Client: The target is leucine-rich repeat and calponin homology domain-containing protein 1-like, from Neoptera: MAVLTNMNLTSQSQVHLARSLERILEEAHLSGELNLSGRKLKDFPNSGGKYDLSDSVIVDLSKNRFIELPLEITNFWSLERLSCHHNNIKSVPDSVLFLQSLIYLDLS

The starting minibinder is: MIELIPISREEAKKYLDIELPENTIPYKMPSGGPFALLTEKEDGYHLKLVDKDKGKVKEVKLKLN

Predicted starting complex, target first:
């Protein structure tokens, strides 16, 4: 989100933040392992379709500020392990039924 | 805490037409759609979601606090 929304006088700072997050998404696209732990996120990051993450196998959203599992992961048909510990998630969404490869879910 | 709605073992057995092991506790999802069968095993909790209307079954190893 931050990557696509900011053109202002602090653009150098926002460009660095955007590049840091963009690099994480790029590496995840290549490796199948997405690590977003500890980034104060409320929403799943949006690359504007630049990186297809739907074949991710391992996703770590731990230590963020999510209140529910993000809708973006509902199409992650290869996802085997999902960590969401240390967030504010209070329920298991029905969408878990459709995560055909999921075998491990951490909501602690 | 994860929100699940408790249901009786008899209601779960009847609706799902299954036997329930002693270590399995039946719930419904808050949405009112799928049943959630929570089983405590030696390696932790296992959650089985069953939605007969959609013909879907899913089981995951679930880590809770």
């Amino acid at each position: 989100m931050a990557v696509l929304t900011n053109m202002n006088l602090t653009s150098q700072s926002q460009v660095h933040l955007a590049r840091s997050l963009e690099r994480i998404l790029e590496e995840a696209h290549l490796s199948g392992e997405l690590n977003l732990s500890g980034r104060k996120l409320k929403d799943f990051p949006n690359s504007g379709g630049k990186y297809d993450l739907s074949d991710s196998v391992i996703v770590d959203l731990s230590k963020n500020r999510f209140i529910e599992l993000p809708l973006e992961i509902t199409n992650f048909w290869s996802l085997e392990r999902l960590s969401c510990h240390h967030n504010n998630i209070k329920s298991v969404p029905d969408s878990v039924l459709f995560l055909q490869s999921l075998i491990y879910l951490d909501l602690s | 805490m994860i929100e699940l709605i408790p249901i009786s073992r008899e209601e779960a057995k009847k609706y799902l037409d299954i036997e329930l092991p002693e270590n399995t506790i039946p719930y419904k999802m808050p949405s009112g759609g799928p049943f959630a069968l929570l089983t405590e095993k030696e390696d932790g909790y296992h959650l089985k979601l069953v939605d007969k209307d959609k013909g879907k079954v899913k089981e995951v190893k679930l880590k809770l606090n």

Consultant: All structures and binding effects here are computational predictions, not experimental measurements.

Client: What happens to binding when the binder carries Met29Lys and Lys58Val? Its loop residue Met29 touches the target's Val92. Lys58, on its fourth strand, contacts the target's Val96, Leu97 and Leu102 and hydrogen-bonds to the backbone of Leu99, Gln100 and Leu102.

Consultant: Predicted binding deteriorates sharply. The binder docks differently, with Lys29 forming a salt bridge to the target's Asp94 and Val58 touching only Leu102. The new charge pair apparently cannot offset the disruption.

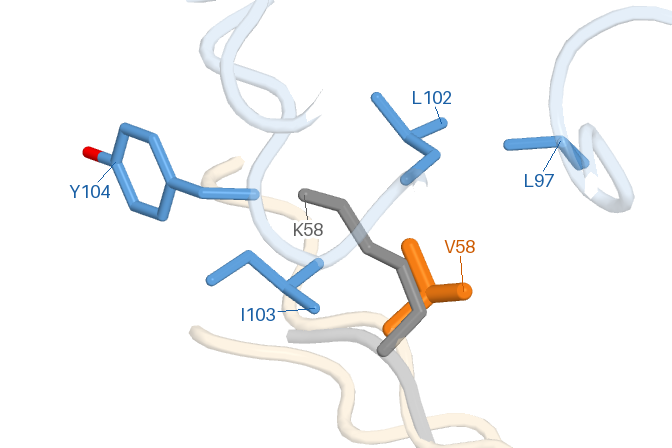
Lys58Val near target Leu97 and Leu102, with the old side chain gray, the new orange and target residues blue. In every panel, a dashed line is a polar contact in that particular model; the discussion ignores those that don't recur across predictions.

Client: Is Met29Arg with Val60Tyr favourable? Val60, also on the fourth strand, rests against the target's Leu102.

Consultant: Strongly unfavourable in the prediction, with no reliable docking. Arginine may suit the nonpolar Val92 poorly, or tyrosine may crowd the interface.

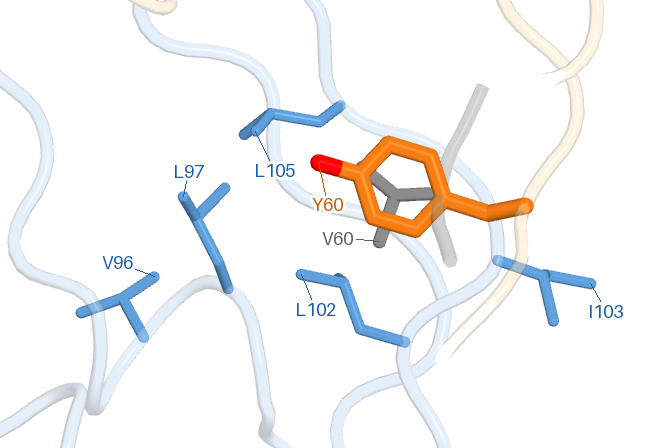
Val60Tyr near target Leu102, Ile103 and Leu105.

Client: Does a Pro34Ile, Lys48Tyr mutant gain or lose predicted affinity? Pro34, in a loop, touches the target's Asp94 and Leu97; Lys48, on the third strand, has no consistent contact.

Consultant: It loses predicted affinity. The binder shifts, Ile34 meets the target's Phe98, and Tyr48 makes no lasting contact. Proline's rigidity may help position the loop.

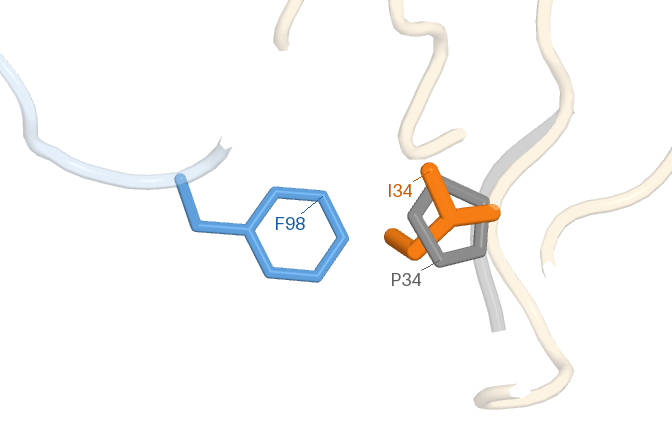
Pro34Ile beside target Phe98.

Client: Could Ser31Lys with Lys58Val give a tighter hold in the model? Loop residue Ser31 hydrogen-bonds to the target's Asp94, and Lys58 reaches the target's 99–102 loop.

Consultant: No, a much looser hold is expected, and no dependable complex emerges. Offering Asp94 a positive partner is not enough in this pairing.

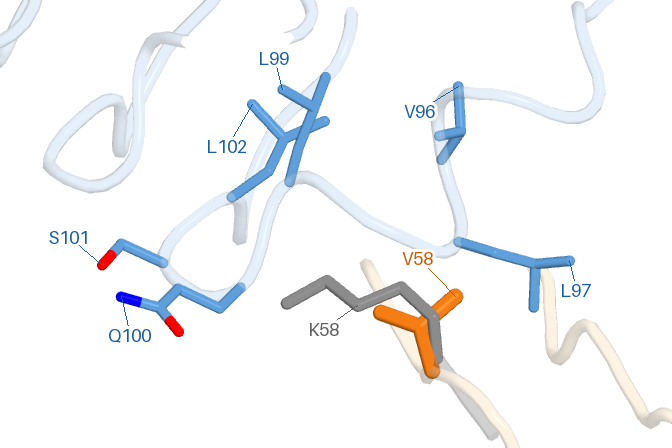
Lys58Val overlaid near target Leu97, Gln100 and Leu102.

Client: Is the binder expected to do better with Asp51Ser and Lys58Gly? Asp51, on the third strand, grazes the target's Leu97, which Lys58 also contacts.

Consultant: No, far worse in the model, which cannot place it confidently. Glycine leaves no side chain to cover Leu97 and may loosen the strand.

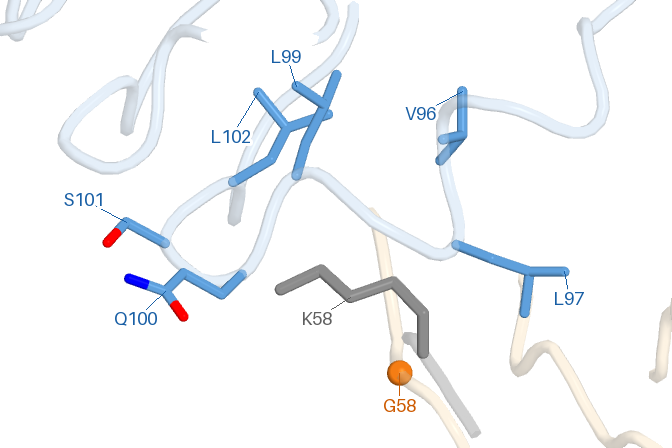
Lys58Gly overlaid near target Val96, Leu97 and Leu102.

Client: Is Glu59Phe with Lys63Gln an improvement? On the fourth strand, Glu59 brushes the target's Leu102. Lys63 makes backbone hydrogen bonds with Leu105, Leu107 and Ser108, and touches Asp106 and Ser108.

Consultant: No, it's a large predicted step backward, without a convincing complex. Glutamine could keep the backbone bonds, so the lost charge near Asp106, or the added phenylalanine, may be responsible.

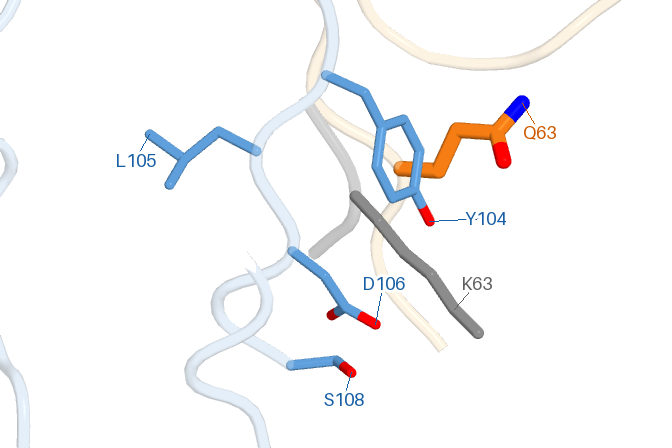
Lys63Gln overlaid near target Asp106 and Ser108.

Client: What happens with Asp51Ile and Lys61Tyr? Asp51 skims the target's Leu97, while Lys61, on the fourth strand, pairs with the backbone of Ile103 and Leu105 and lies against Tyr104.

Consultant: Predicted binding deteriorates greatly; the docking becomes uncertain. A flexible lysine may fit along Tyr104 better than a rigid ring.

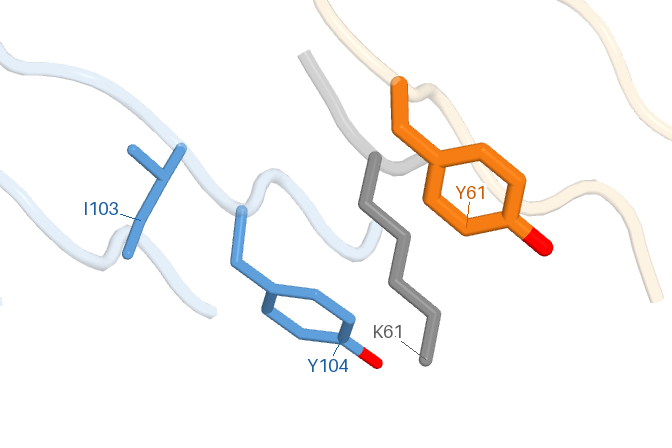
Lys61Tyr near target Ile103 and Tyr104.

Client: Is Leu47Trp with Leu62Phe favourable? Leu47, on the third strand, meets the target's Val92; Leu62, on the fourth, meets Leu105 and Leu107.

Consultant: Very unfavourable, as modelled, with no settled binding position. Both stay hydrophobic, so their added bulk is a likely problem.

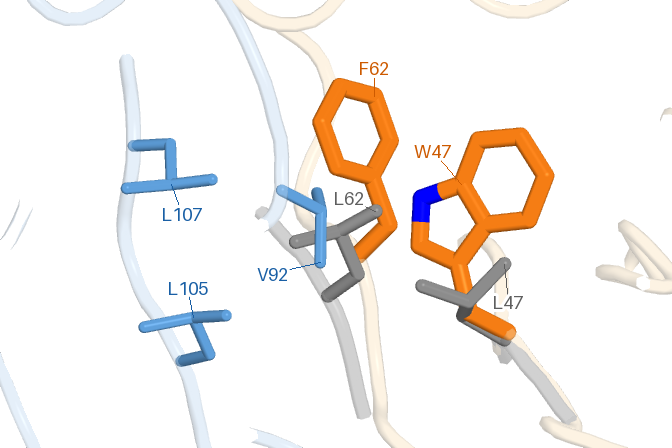
Leu47Trp and Leu62Phe overlaid near target Val92, Leu105 and Leu107.

Client: Does Glu3Gly with Asn65Leu gain or lose modelled affinity? Both sit in terminal loops: Glu3 has a backbone hydrogen bond with the target's Lys90, and Asn65 grazes Ser108.

Consultant: It loses computed affinity. Gly3 only brushes the target's Lys90 and Ser91, Leu65 still grazes Ser108, and the binder's Met29 leaves Val92 for Asp94. Glycine may make the N-terminus too mobile.

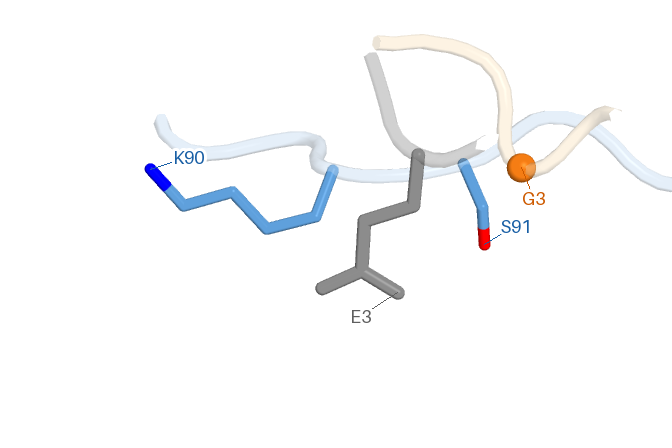
Glu3Gly near target Lys90 and Ser91.

Client: Could Lys58Asp with Val60Ile tighten the computed hold? Both original residues touch the target's Leu102.

Consultant: No, the predicted hold is far looser, and no reliable arrangement appears. Aspartate probably sits badly among leucines and backbone carbonyls, though the larger isoleucine could contribute.

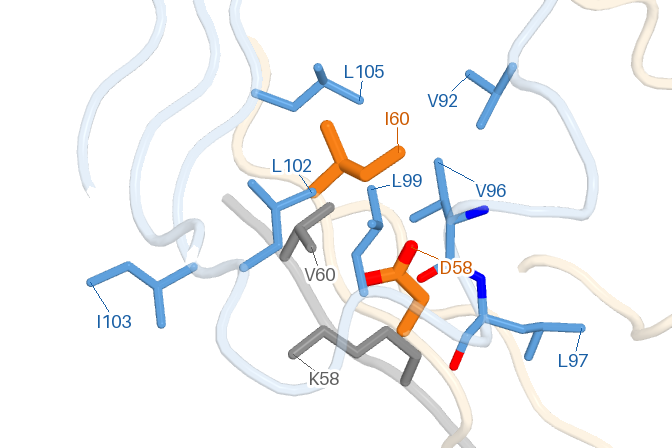
Lys58Asp and Val60Ile overlaid near target Leu97, Leu102 and Leu105.

Client: Is it predicted to bind better with Met29Phe and Leu62Val? Met29 contacts the target's Val92, and Leu62 its Leu105 and Leu107.

Consultant: Yes, better in the prediction, so this becomes the best design so far. Phe29 keeps Val92, and Val62 keeps Leu105. The binder's Ile2 moves to the target's Ile89 and Leu107, and Ser31 replaces Glu3 in bonding to Lys90's backbone. The ring may cover Val92 better, and valine suits strands, but their contributions cannot be separated.

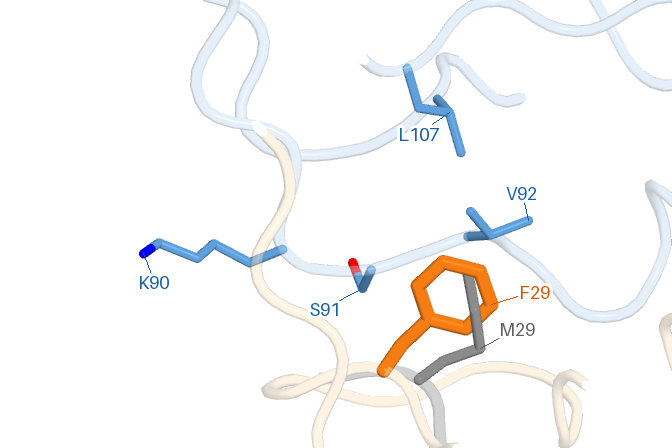
Met29Phe near target Lys90, Val92 and Leu107.

Client: Is adding Lys61Phe and Val62Tyr to that design an improvement? Lys61 lies along the target's Tyr104, and Val62 against Leu105.

Consultant: No, a large step backward is predicted, with no trustworthy docking. As before, aromatic rings here may crowd the paired strands.

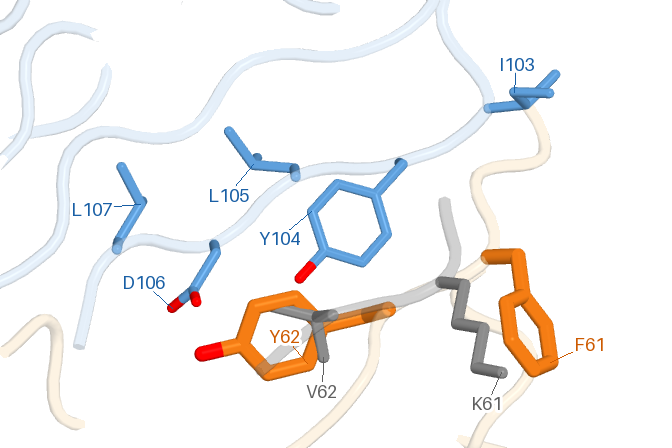
Lys61Phe and Val62Tyr near target Tyr104, Leu105 and Leu107.

Client: What happens with Lys56Ile and Lys58Val? In the best design so far, Lys56, on the fourth strand, touches the target's Leu97 and Phe98. Lys58 touches Leu97 and Leu102 and retains its hydrogen bonds.

Consultant: Modelled binding deteriorates severely, and the binder finds no clear position. Shorter side chains might not reach the target's helix as well.

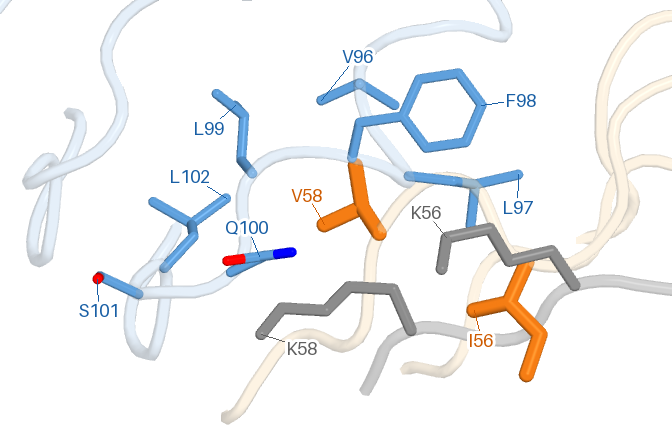
Lys56Ile and Lys58Val overlaid near target Leu97, Phe98 and Leu102.

Client: Is Ser31Ala with Lys58Phe favourable? Ser31 now touches the target's Lys90 and bonds to its backbone; Lys58 lies by Leu97 and Leu102.

Consultant: Highly unfavourable by prediction, with the complex unresolved. Phenylalanine may be too broad there, or the loop may need serine's hydroxyl.

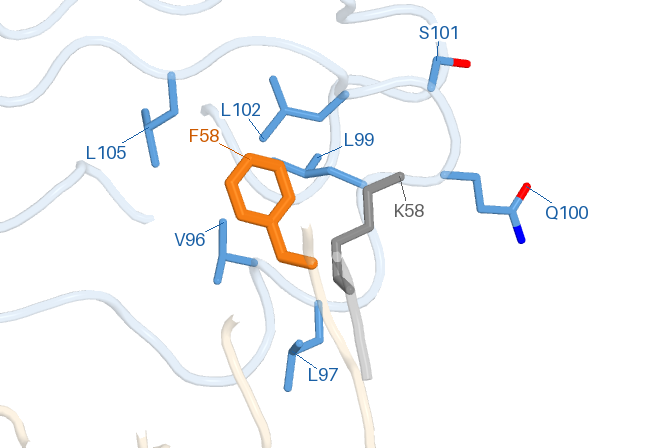
Lys58Phe overlaid near target Leu97, Gln100 and Leu102.

Client: Does Leu49Met with Val60Lys gain or lose computed affinity? Leu49, on the third strand, now only grazes the target's Val96 and Leu97, while Val60 nestles against Leu102, Ile103 and Leu105.

Consultant: It loses predicted affinity. The binder docks elsewhere, Met49 meeting the target's Ser31 and Lys60 its Leu30. Burying a charge in the original hydrophobic patch would probably be costly.

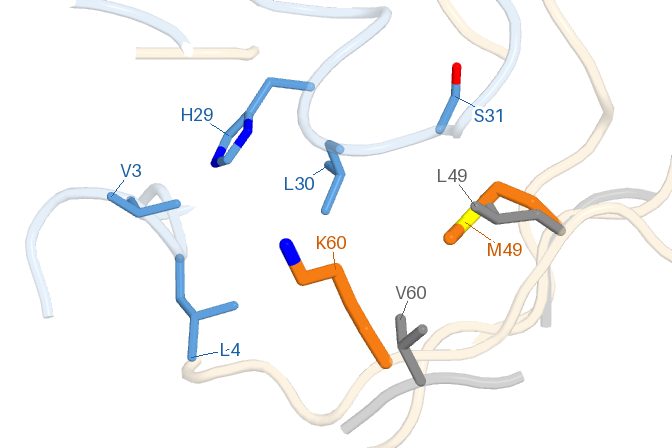
Leu49Met and Val60Lys near target Leu30 and Ser31.

Client: Could Val57Ala with Lys58Gly tighten the modelled hold? Val57, on the fourth strand, brushes the target's Leu97, and Lys58 lies against it.

Consultant: No, a far looser hold is expected, without any confident placement. Glycine again leaves Leu97 less covered, and both swaps may weaken the strand.

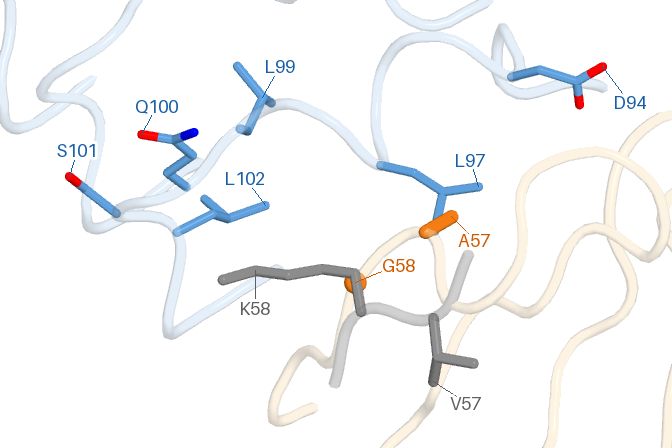
Val57Ala and Lys58Gly overlaid near target Leu97 and Leu102.

Client: Is it expected to bind better with Val57Ser and Lys58Ile? Again, Val57 grazes the target's Leu97, while Lys58 touches Leu97 and Leu102 and bonds to the 99–102 loop.

Consultant: Yes, predicted binding is better, and both swaps are kept. Ser57 lightly touches Leu97 and Gln100, and Ile58 rests on Leu97 without lysine's hydrogen bonds, so those are evidently dispensable. Isoleucine may offer the right hydrophobic size, but the contacts don't fully explain the gain, and Ser57 could share the credit.

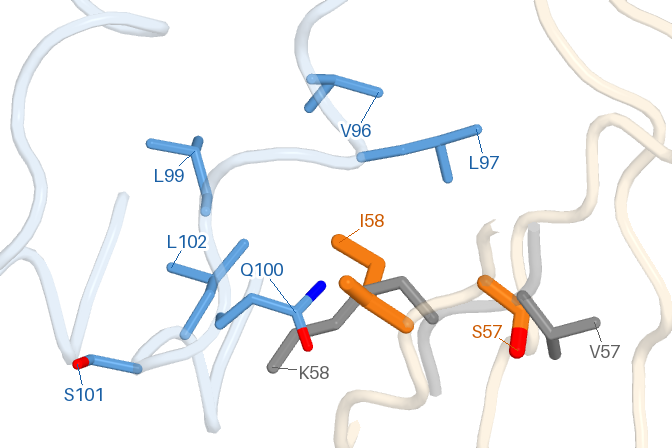
Val57Ser and Lys58Ile near target Leu97, Gln100 and Leu102.

Client: Which design is best overall?

Consultant: That last mutant, carrying Met29Phe, Val57Ser, Lys58Ile and Leu62Val. Its predicted binding is far better than the starting design's, and its interface is modelled confidently.

Its sequence is: MIELIPISREEAKKYLDIELPENTIPYKFPSGGPFALLTEKEDGYHLKLVDKDKGKSIEVKVKLN

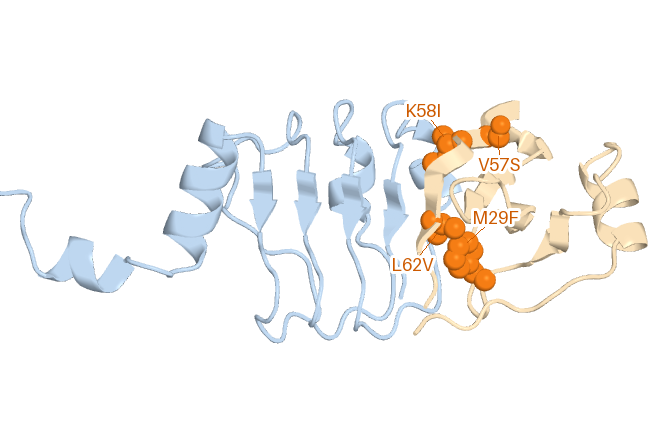
The final complex, with the target pale blue, the binder pale orange and side chains differing from the start as orange spheres.

Client: What does this target want from a binder?

Consultant: The predictions favour a strand whose backbone pairs with the target's 103–108 stretch through binder positions 61 and 63. Lysines there lie along the target's Tyr104 and Asp106, while compact valines at 60 and 62 meet the patch formed by Leu102, Ile103 and Leu105. The binder's Ile2 and Leu64 cover the target's Leu107.

Against the target's Leu97 and Phe98, they favour a long Lys56, with Ile58, accompanied by Ser57, on Leu97. At the target's Val92, they favour hydrophobic Phe29 and Pro34, with the binder's Ser31 and Gly32 bonding to the backbone of Lys90 and Val92.

They disfavour charges at binder positions 29 and 60, aromatics at 58 and 60–62, and glycine, valine or aspartate at 58. Every swap came paired with another, so these preferences remain inferences.